Client: The site on my target, a DUF6968 domain-containing protein from Gammaproteobacteria, features a glutamate on a helix, near a strand bearing a histidine and a tyrosine.

The target is: MMPKIEEVRDIIATRELVYISSSGEREKATIEIGKPYQIENEAYVCPYRVGSLSYEHIYGSVGIDSFQALELSLKTMEAELIYWVRKKGGSFEFLGEPGTGLEKNA

My starting nanobody is: QVQLQESGGGSVQPGGSLTLSCAASGYTFRRYAMGWFRQAPGKENEGVAAIAPVGGFTTYADSVKGRFTISRDNAKDTVYLRMNSLKPEDTAIYYCASGYSYSLAPHYYVYWGQGTQVTVSS

Co-folded model of the target and the binder:
């Protein structure tokens, strides 16, 4: 079992979002993606964080190389943000536009 | 077109064993995590076990740890769930799923099978 990821140390990209709760309250949210790194058994993990003052989720997808780990983690991050909205209500905005800018599910 | 086909379900007495199989086609199986989920009547969909695309990393629901084993054969594009020491509370429809991370959270999974019934009763 892979150890739980406690933090994203080597951040390679970030995005600021605004989370708008179902009651209309606006809160800064941040998504961060870290440098993929090799783990045991020739696998890679790409760590990421989604969070705000009231929420934090740190996780990472495992892939066969650093590219795949990164690719999968971007998709996992998008899925997490969609789930957040489904579970807690509200919505996200990026640069004043609805959404997170990560929508790529085709 | 992506297809996930479960097999191996059936009826068994408490304490018995079953092995479920899920054959995948229509995509590059070895690039994705695989999971097993179950839904009992009147209950929410529950993650049972998941396995990473590579490296043999797995996770299990607490209720099945030590009794169930997930494995995959990337050469055959197949994932398995070996279920031992089955209990009546394991009775459910079991679904195979393919997704982005080896998590018990169903929202990381994008392709789903049709399900196979497992019934554990006297």

Consultant: Every structure and outcome here is computed, and none comes from a binding measurement. That glutamate is Glu80, with numbering sequential along each chain rather than by an antibody scheme. Changes are always in the nanobody, and the partners named are the target's. Each candidate is built on and compared with the best design so far, the reference.

Client: What about p.Phe57Leu with p.Tyr108Phe? In CDR2, Phe57 rests against Ile39, Glu40, Ala43 and Val62. In CDR3, Tyr108 hydrogen-bonds to Tyr48, His57 and Glu80.

Consultant: The pair is predicted to be tolerated, without gain, so the reference stays. Leu57 keeps only Glu40. Phe108 loses the hydrogen bonds but adds packing on Ala79 and Glu80, which may compensate.

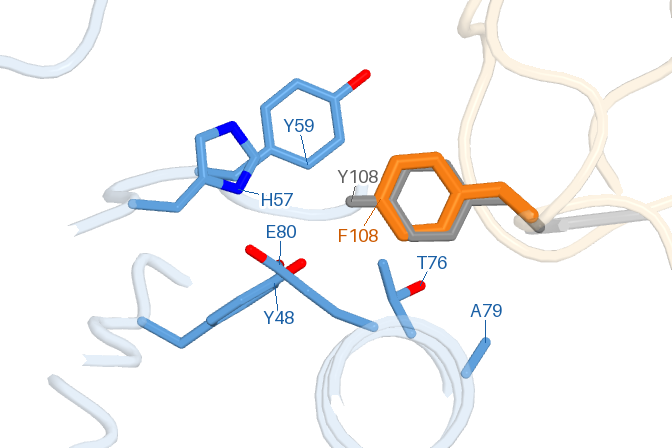
The change p.Tyr108Phe near Tyr48, His57 and Glu80, with the old side chain gray, the new one orange and target residues blue. Dashes in these pictures mark polar contacts in a single prediction; some don't hold up in repeat predictions, and the text doesn't count them.

Client: And p.Arg31Leu with p.Phe57Tyr? Arg31, in CDR1, bonds to Gln68 through its backbone, and Phe57 packs as before.

Consultant: This candidate scores above the reference and replaces it. Leu31 keeps that bond and adds packing on Ile64 and Gln68. Tyr57 meets Met1, Met2 and Ile39 and hydrogen-bonds to the Glu40 backbone. Either change could be responsible.

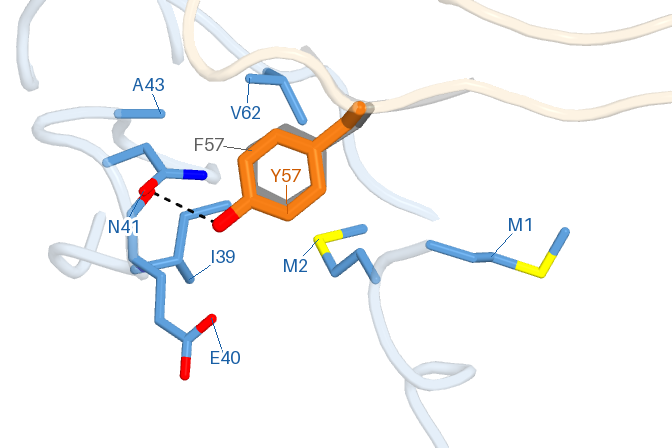
The change p.Phe57Tyr with Met1, Met2, Ile39 and Glu40.

Client: What does p.Ser101Pro do? This CDR3 serine touches and hydrogen-bonds to Tyr59.

Consultant: It is predicted to be severely damaging, with no reliable binding pose. Proline removes the hydroxyl and restricts the backbone, which the loop in its present form may not accommodate.

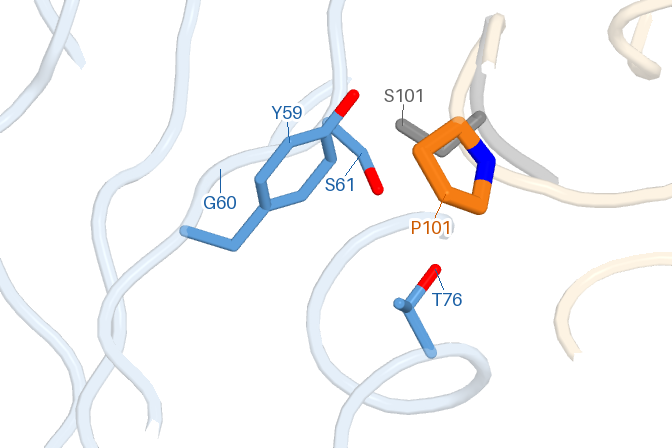
The change p.Ser101Pro beside Tyr59, Ser61 and Thr76.

Client: Consider p.Pro53Val with p.Tyr108Lys. Pro53, in CDR2, only grazes Val62, while Tyr108 has its three polar partners.

Consultant: Together they are expected to reduce affinity. Val53 reaches Ile64, and Lys108 bonds to His57 and forms a salt bridge with Glu80. However, the nanobody's Leu31 and Tyr32 lose their packing, which may offset those gains.

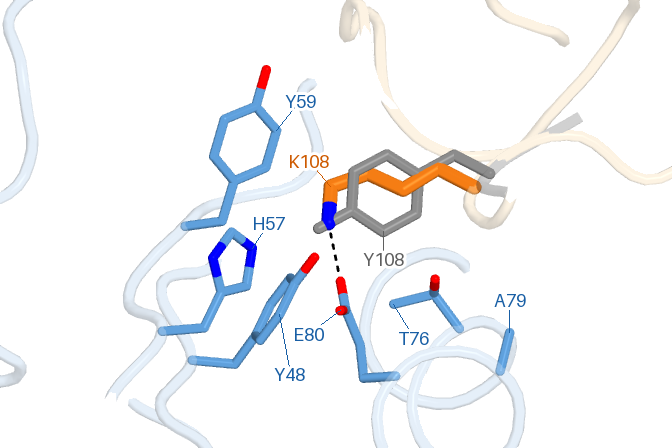
The change p.Tyr108Lys among Tyr48, His57, Tyr59 and Glu80.

Client: Suppose p.Pro53Val comes with p.Tyr102Gly instead? Tyr102, in CDR3, lies against Val62 and bonds to the Met2 backbone.

Consultant: That is predicted to be advantageous and becomes the reference. Val53 settles on Gly63 and Leu72, while Gly102 makes little contact. The nanobody's Thr58 gains a backbone-to-backbone bond with Met2, so removing the ring may make room for the target's N-terminus. The same CDR1 packing is lost here, so that loss alone cannot explain the previous result.

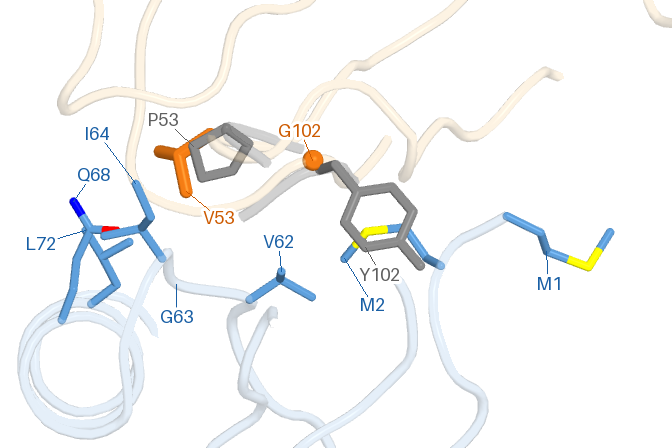
The changes p.Tyr102Gly and p.Pro53Val with Met2, Val62, Gly63 and Leu72.

Client: How about p.Tyr100His with p.His107Ile, both in CDR3? Tyr100 leans on Leu72 and Lys75, with a backbone bond to Ser61. His107 contacts Ala79 and Tyr83 and bonds to Glu80.

Consultant: The candidate scores far below the reference and has no dependable pose. Histidine offers a smaller ring, and isoleucine cannot bond to Glu80 through its side chain. Either might be the cause.

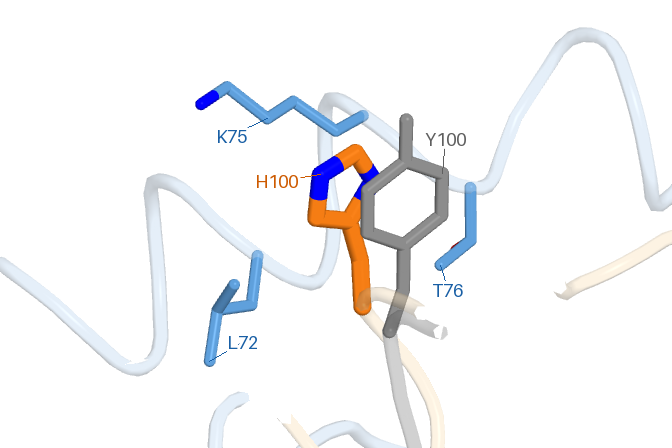
The change p.Tyr100His near Leu72, Lys75 and Thr76.

Client: And p.Gly102Pro? The glycine just brushes Met2 and Tyr59.

Consultant: Expect it to reduce affinity. Pro102 packs on Met2, but the nanobody's Ser101 loses its packing on Tyr59, perhaps because the stiffer loop sits less well.

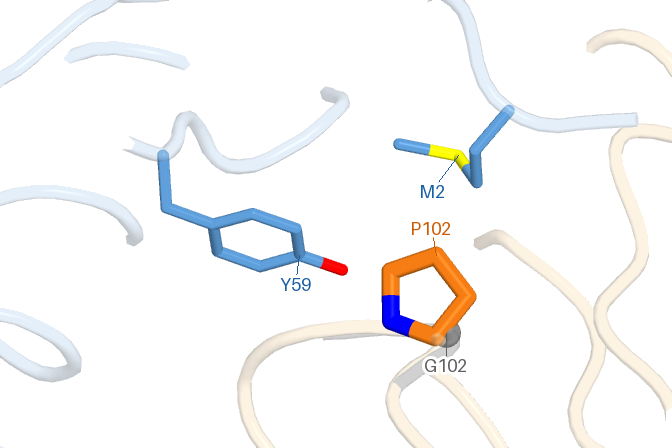
The change p.Gly102Pro with Met2 and Tyr59.

Client: What of p.Val53Gly with p.Tyr100Asp? Val53 covers Gly63 and Leu72, and Tyr100 contacts Ser61, Leu72 and Lys75.

Consultant: These are predicted to be damaging. Gly53 makes no lasting contact, and Asp100 keeps the same partners with a much smaller side chain. Both probably bury less nonpolar surface.

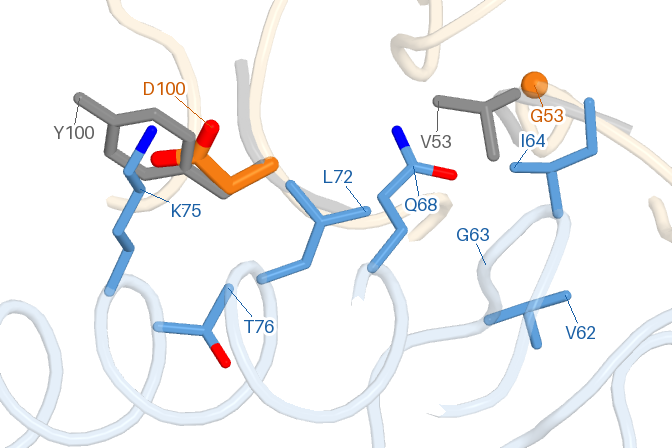
The changes p.Tyr100Asp and p.Val53Gly with Gly63, Leu72 and Lys75.

Client: Take p.Ser101Asp with p.Tyr108Pro. Ser101 bonds to Tyr59, while Tyr108 bonds to His57 and Glu80 and touches Tyr59, Thr76 and Ala79.

Consultant: The pair scores below the reference. Asp101 brings negative charge close to Glu80, and Pro108 hardly reaches the target. Repulsion and lost contacts are both plausible causes.

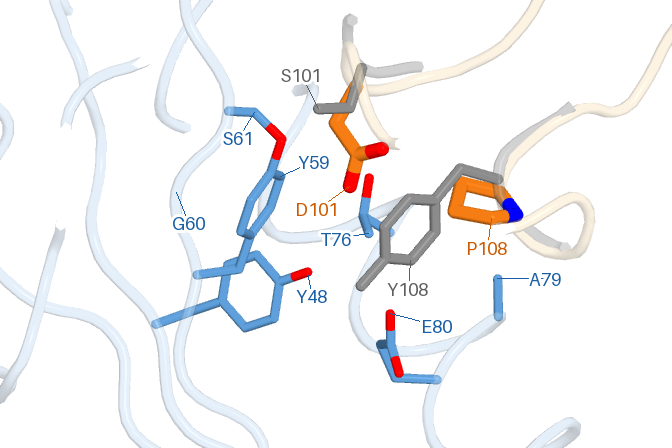
The changes p.Ser101Asp and p.Tyr108Pro around Tyr59, Thr76 and Glu80.

Client: What about p.Leu31Asp? The leucine now only skims Gln68 and Leu72.

Consultant: It is expected to enhance affinity and is carried forward. Asp31 touches those residues just as lightly, so the contacts do not explain the gain.

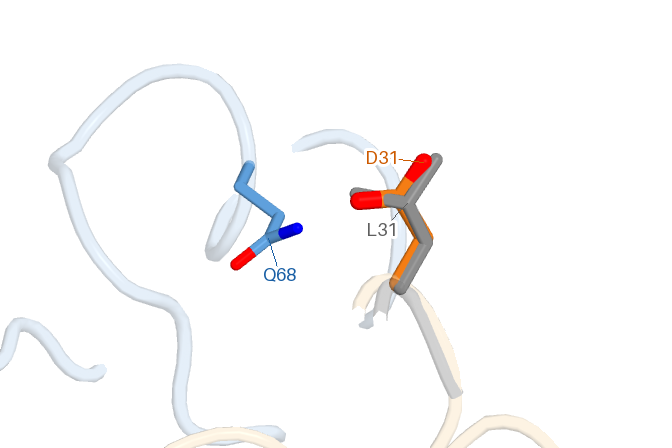
The change p.Leu31Asp beside Gln68.

Client: And p.Ser101Pro together with p.Tyr108Lys? Ser101 still bonds to Tyr59, and Tyr108 to Tyr48, His57 and Glu80.

Consultant: The combination scores above the reference and takes its place. Pro101 nestles against Tyr59, Ser61 and Thr76, and the nanobody's Gly102 gains a backbone bond to Tyr59. Lys108 bonds to His57 and pairs with Glu80. Both changes appeared in poorer candidates earlier, so context matters. Glycine at 102 may now give proline the freedom it needs.

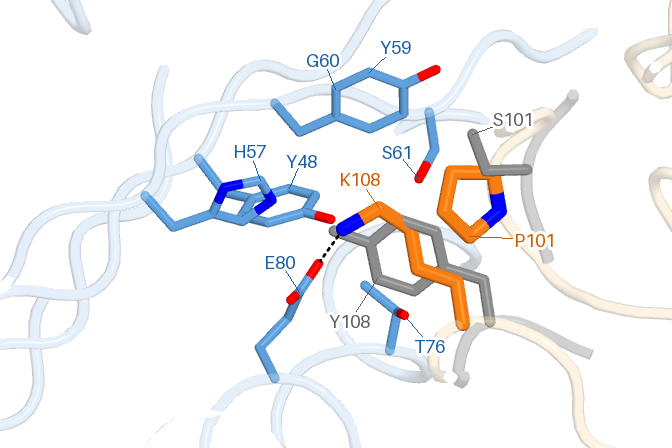
The changes p.Tyr108Lys and p.Ser101Pro with His57, Tyr59, Ser61 and Glu80.

Client: How do p.Val54Met and p.Tyr100Asp fare? Val54, in CDR2, sits against Ala43, Val62 and Ile64, and Tyr100 against Leu72, Lys75 and Thr76.

Consultant: They are expected to reduce affinity sharply, and no credible pose emerges. Methionine may crowd its patch, while aspartate gives up the ring. Their effects cannot be separated.

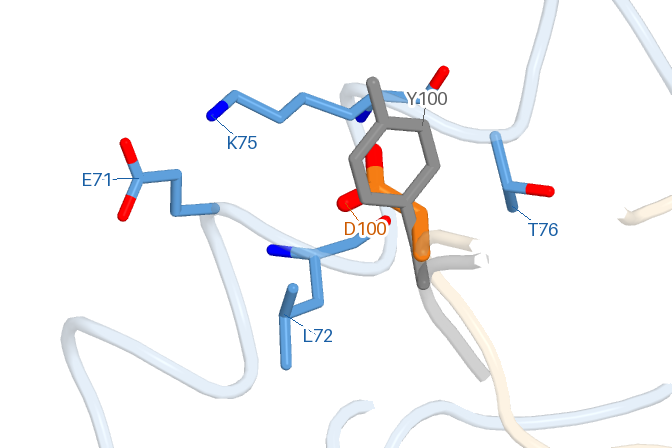
The change p.Tyr100Asp, laid onto the earlier design's pose, near Leu72, Lys75 and Thr76.

Client: And p.Tyr57Arg? Tyr57 contacts Met2, Ile39, Ala43 and Val62 and bonds to the Glu40 backbone.

Consultant: The prediction is severe damage, with no trustworthy pose. This largely nonpolar patch accepts phenylalanine, leucine or tyrosine, but probably resists a buried charge.

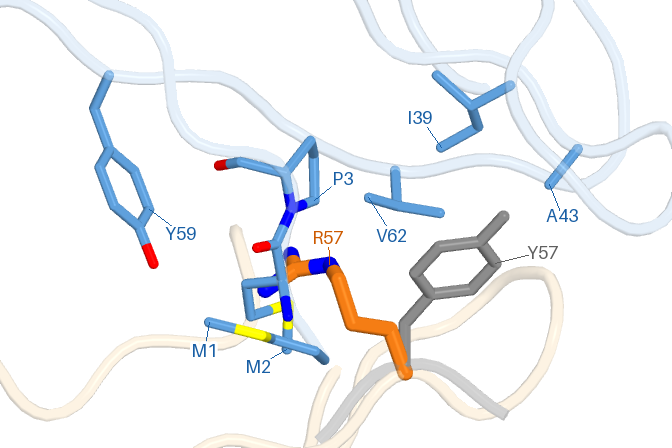
The change p.Tyr57Arg, laid onto the earlier design's pose, with Met2, Ile39, Ala43 and Val62.

Client: What about p.Tyr100Met alone? The ring spans Leu72, Lys75 and Thr76.

Consultant: It scores far below the reference, without a convincing pose. Hydrophobicity alone seems insufficient, and this helix face may need tyrosine's broad, flat shape.

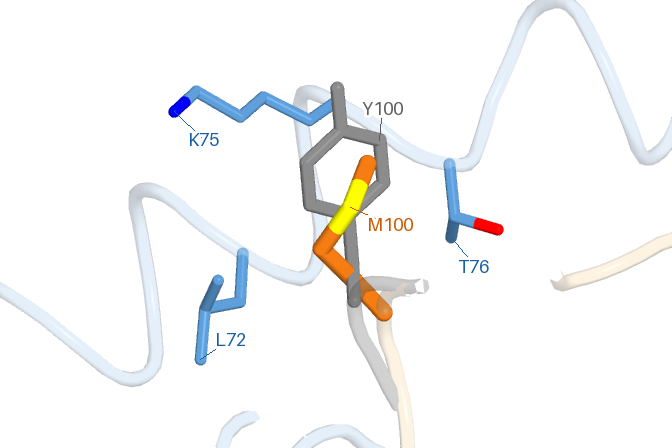
The change p.Tyr100Met against Leu72, Lys75 and Thr76.

Client: Consider p.His107Ile with p.Lys108Ile. His107 touches Tyr83 and bonds to Glu80, while Lys108 engages His57, Tyr59 and Glu80.

Consultant: A steep reduction in affinity is expected, and the pose is uncertain. Neither new side chain can satisfy the Glu80 carboxylate, a likely reason.

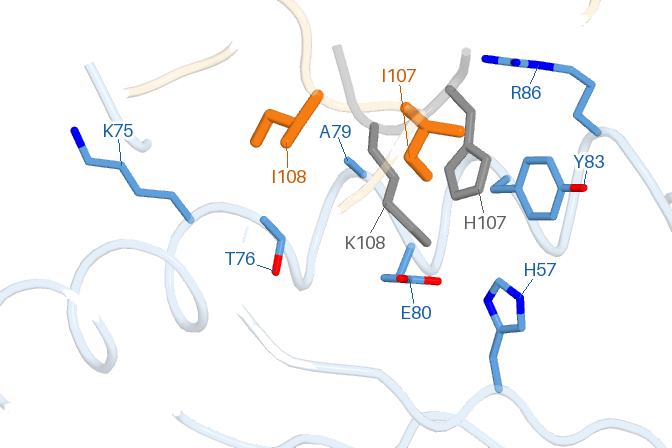
The changes p.Lys108Ile and p.His107Ile near His57, Glu80 and Tyr83.

Client: And p.Ile51Val with p.His107Tyr? Ile51, in CDR2, scarcely meets Met2, and His107 contacts Glu80 and Tyr83.

Consultant: This candidate is predicted to be advantageous and is the new reference. Tyr107 bonds to both His57 and Glu80 and packs on Ala79, Glu80 and Tyr83. The nanobody's Lys108 adds a bond to Tyr48. Val51 remains peripheral, so the tyrosine is the likelier contributor, though it is not isolated.

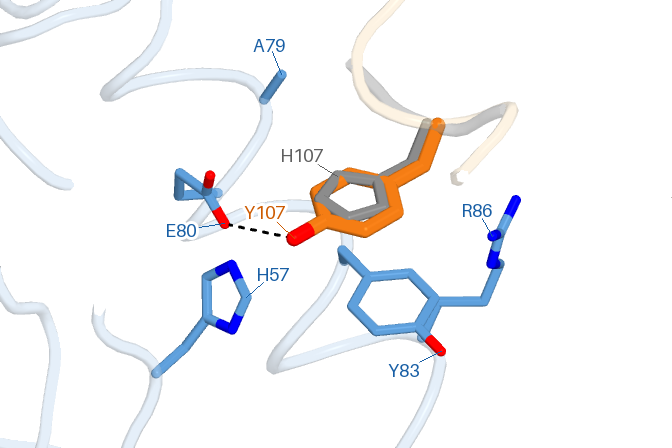
The change p.His107Tyr with His57, Ala79, Glu80 and Tyr83.

Client: What does p.Tyr107Ile do, given those bonds to His57 and Glu80?

Consultant: It is predicted to be highly damaging, leaving no reliable pose. This single change suggests that the position needs a hydrogen-bonding ring, which histidine and tyrosine both supply.

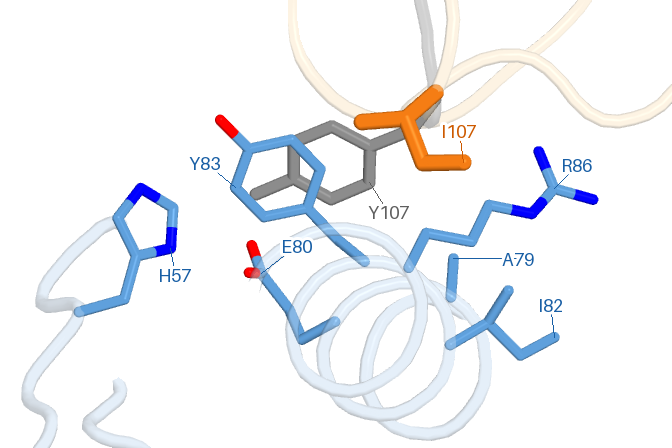
The change p.Tyr107Ile near His57, Glu80 and Tyr83.

Client: And p.Gly102Met with p.Tyr107Pro? Gly102 bonds to Tyr59 through its backbone, and Tyr107 engages His57, Ala79, Glu80 and Tyr83.

Consultant: They score far below the reference. Met102 keeps the backbone bond, but Pro107 touches only Tyr83 and Arg86, and the nanobody's Val53 leaves Gly63 and Leu72. Losing the polar bonds at 107 probably matters, though methionine may contribute.

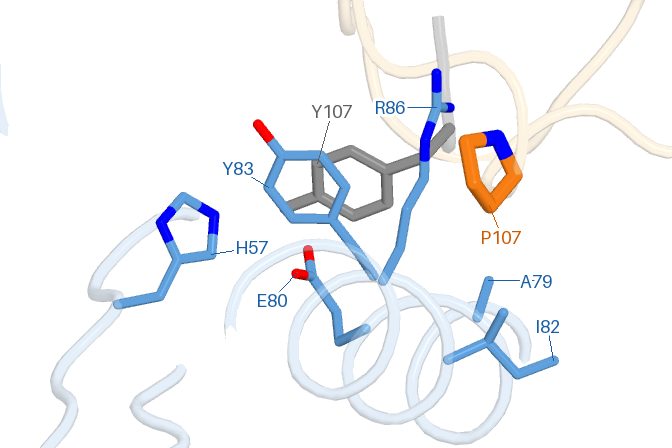
The change p.Tyr107Pro with His57, Glu80, Tyr83 and Arg86.

Client: Which design is best overall?

Consultant: The one that gains p.Ile51Val and p.His107Tyr, keeping Asp31, Val53, Tyr57, Pro101, Gly102 and Lys108. It scores far above the start, with a confidently predicted interface.

Its sequence is: QVQLQESGGGSVQPGGSLTLSCAASGYTFRDYAMGWFRQAPGKENEGVAAVAVVGGYTTYADSVKGRFTISRDNAKDTVYLRMNSLKPEDTAIYYCASGYPGSLAPYKYVYWGQGTQVTVSS

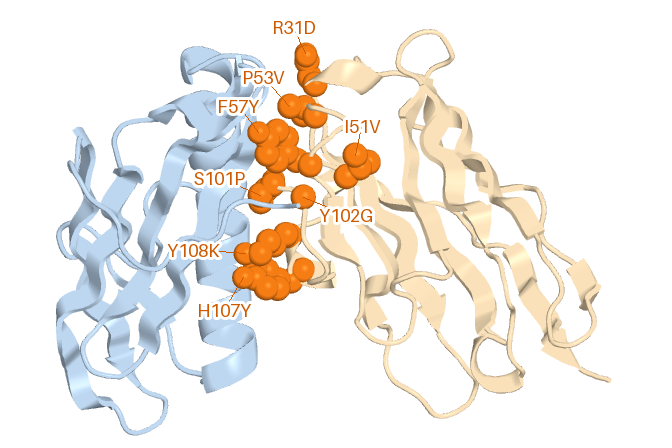
The final complex, with the target pale blue, the nanobody pale orange and side chains that differ from the start as orange spheres.

Client: So what does this target want from a binder?

Consultant: The predictions favor polar partners around its Glu80 and His57, namely a hydrogen-bonding ring at nanobody position 107 and, in this loop, lysine at 108. They favor tyrosine at 100 against the helix, and proline at 101 when accompanied by Gly102 and Lys108. In CDR2, the preferred pattern is valine at 53 and 54 over the Val62 to Ile64 stretch, with tyrosine at 57 between Met2 and Ile39. Aspartate suits the nanobody's edge position 31, bonding to Gln68 in the final model.

They argue against replacing Tyr100, or placing arginine at 57, isoleucine at 107 or proline at 102. Less certainly, they disfavor added negative charge near the target's Glu80.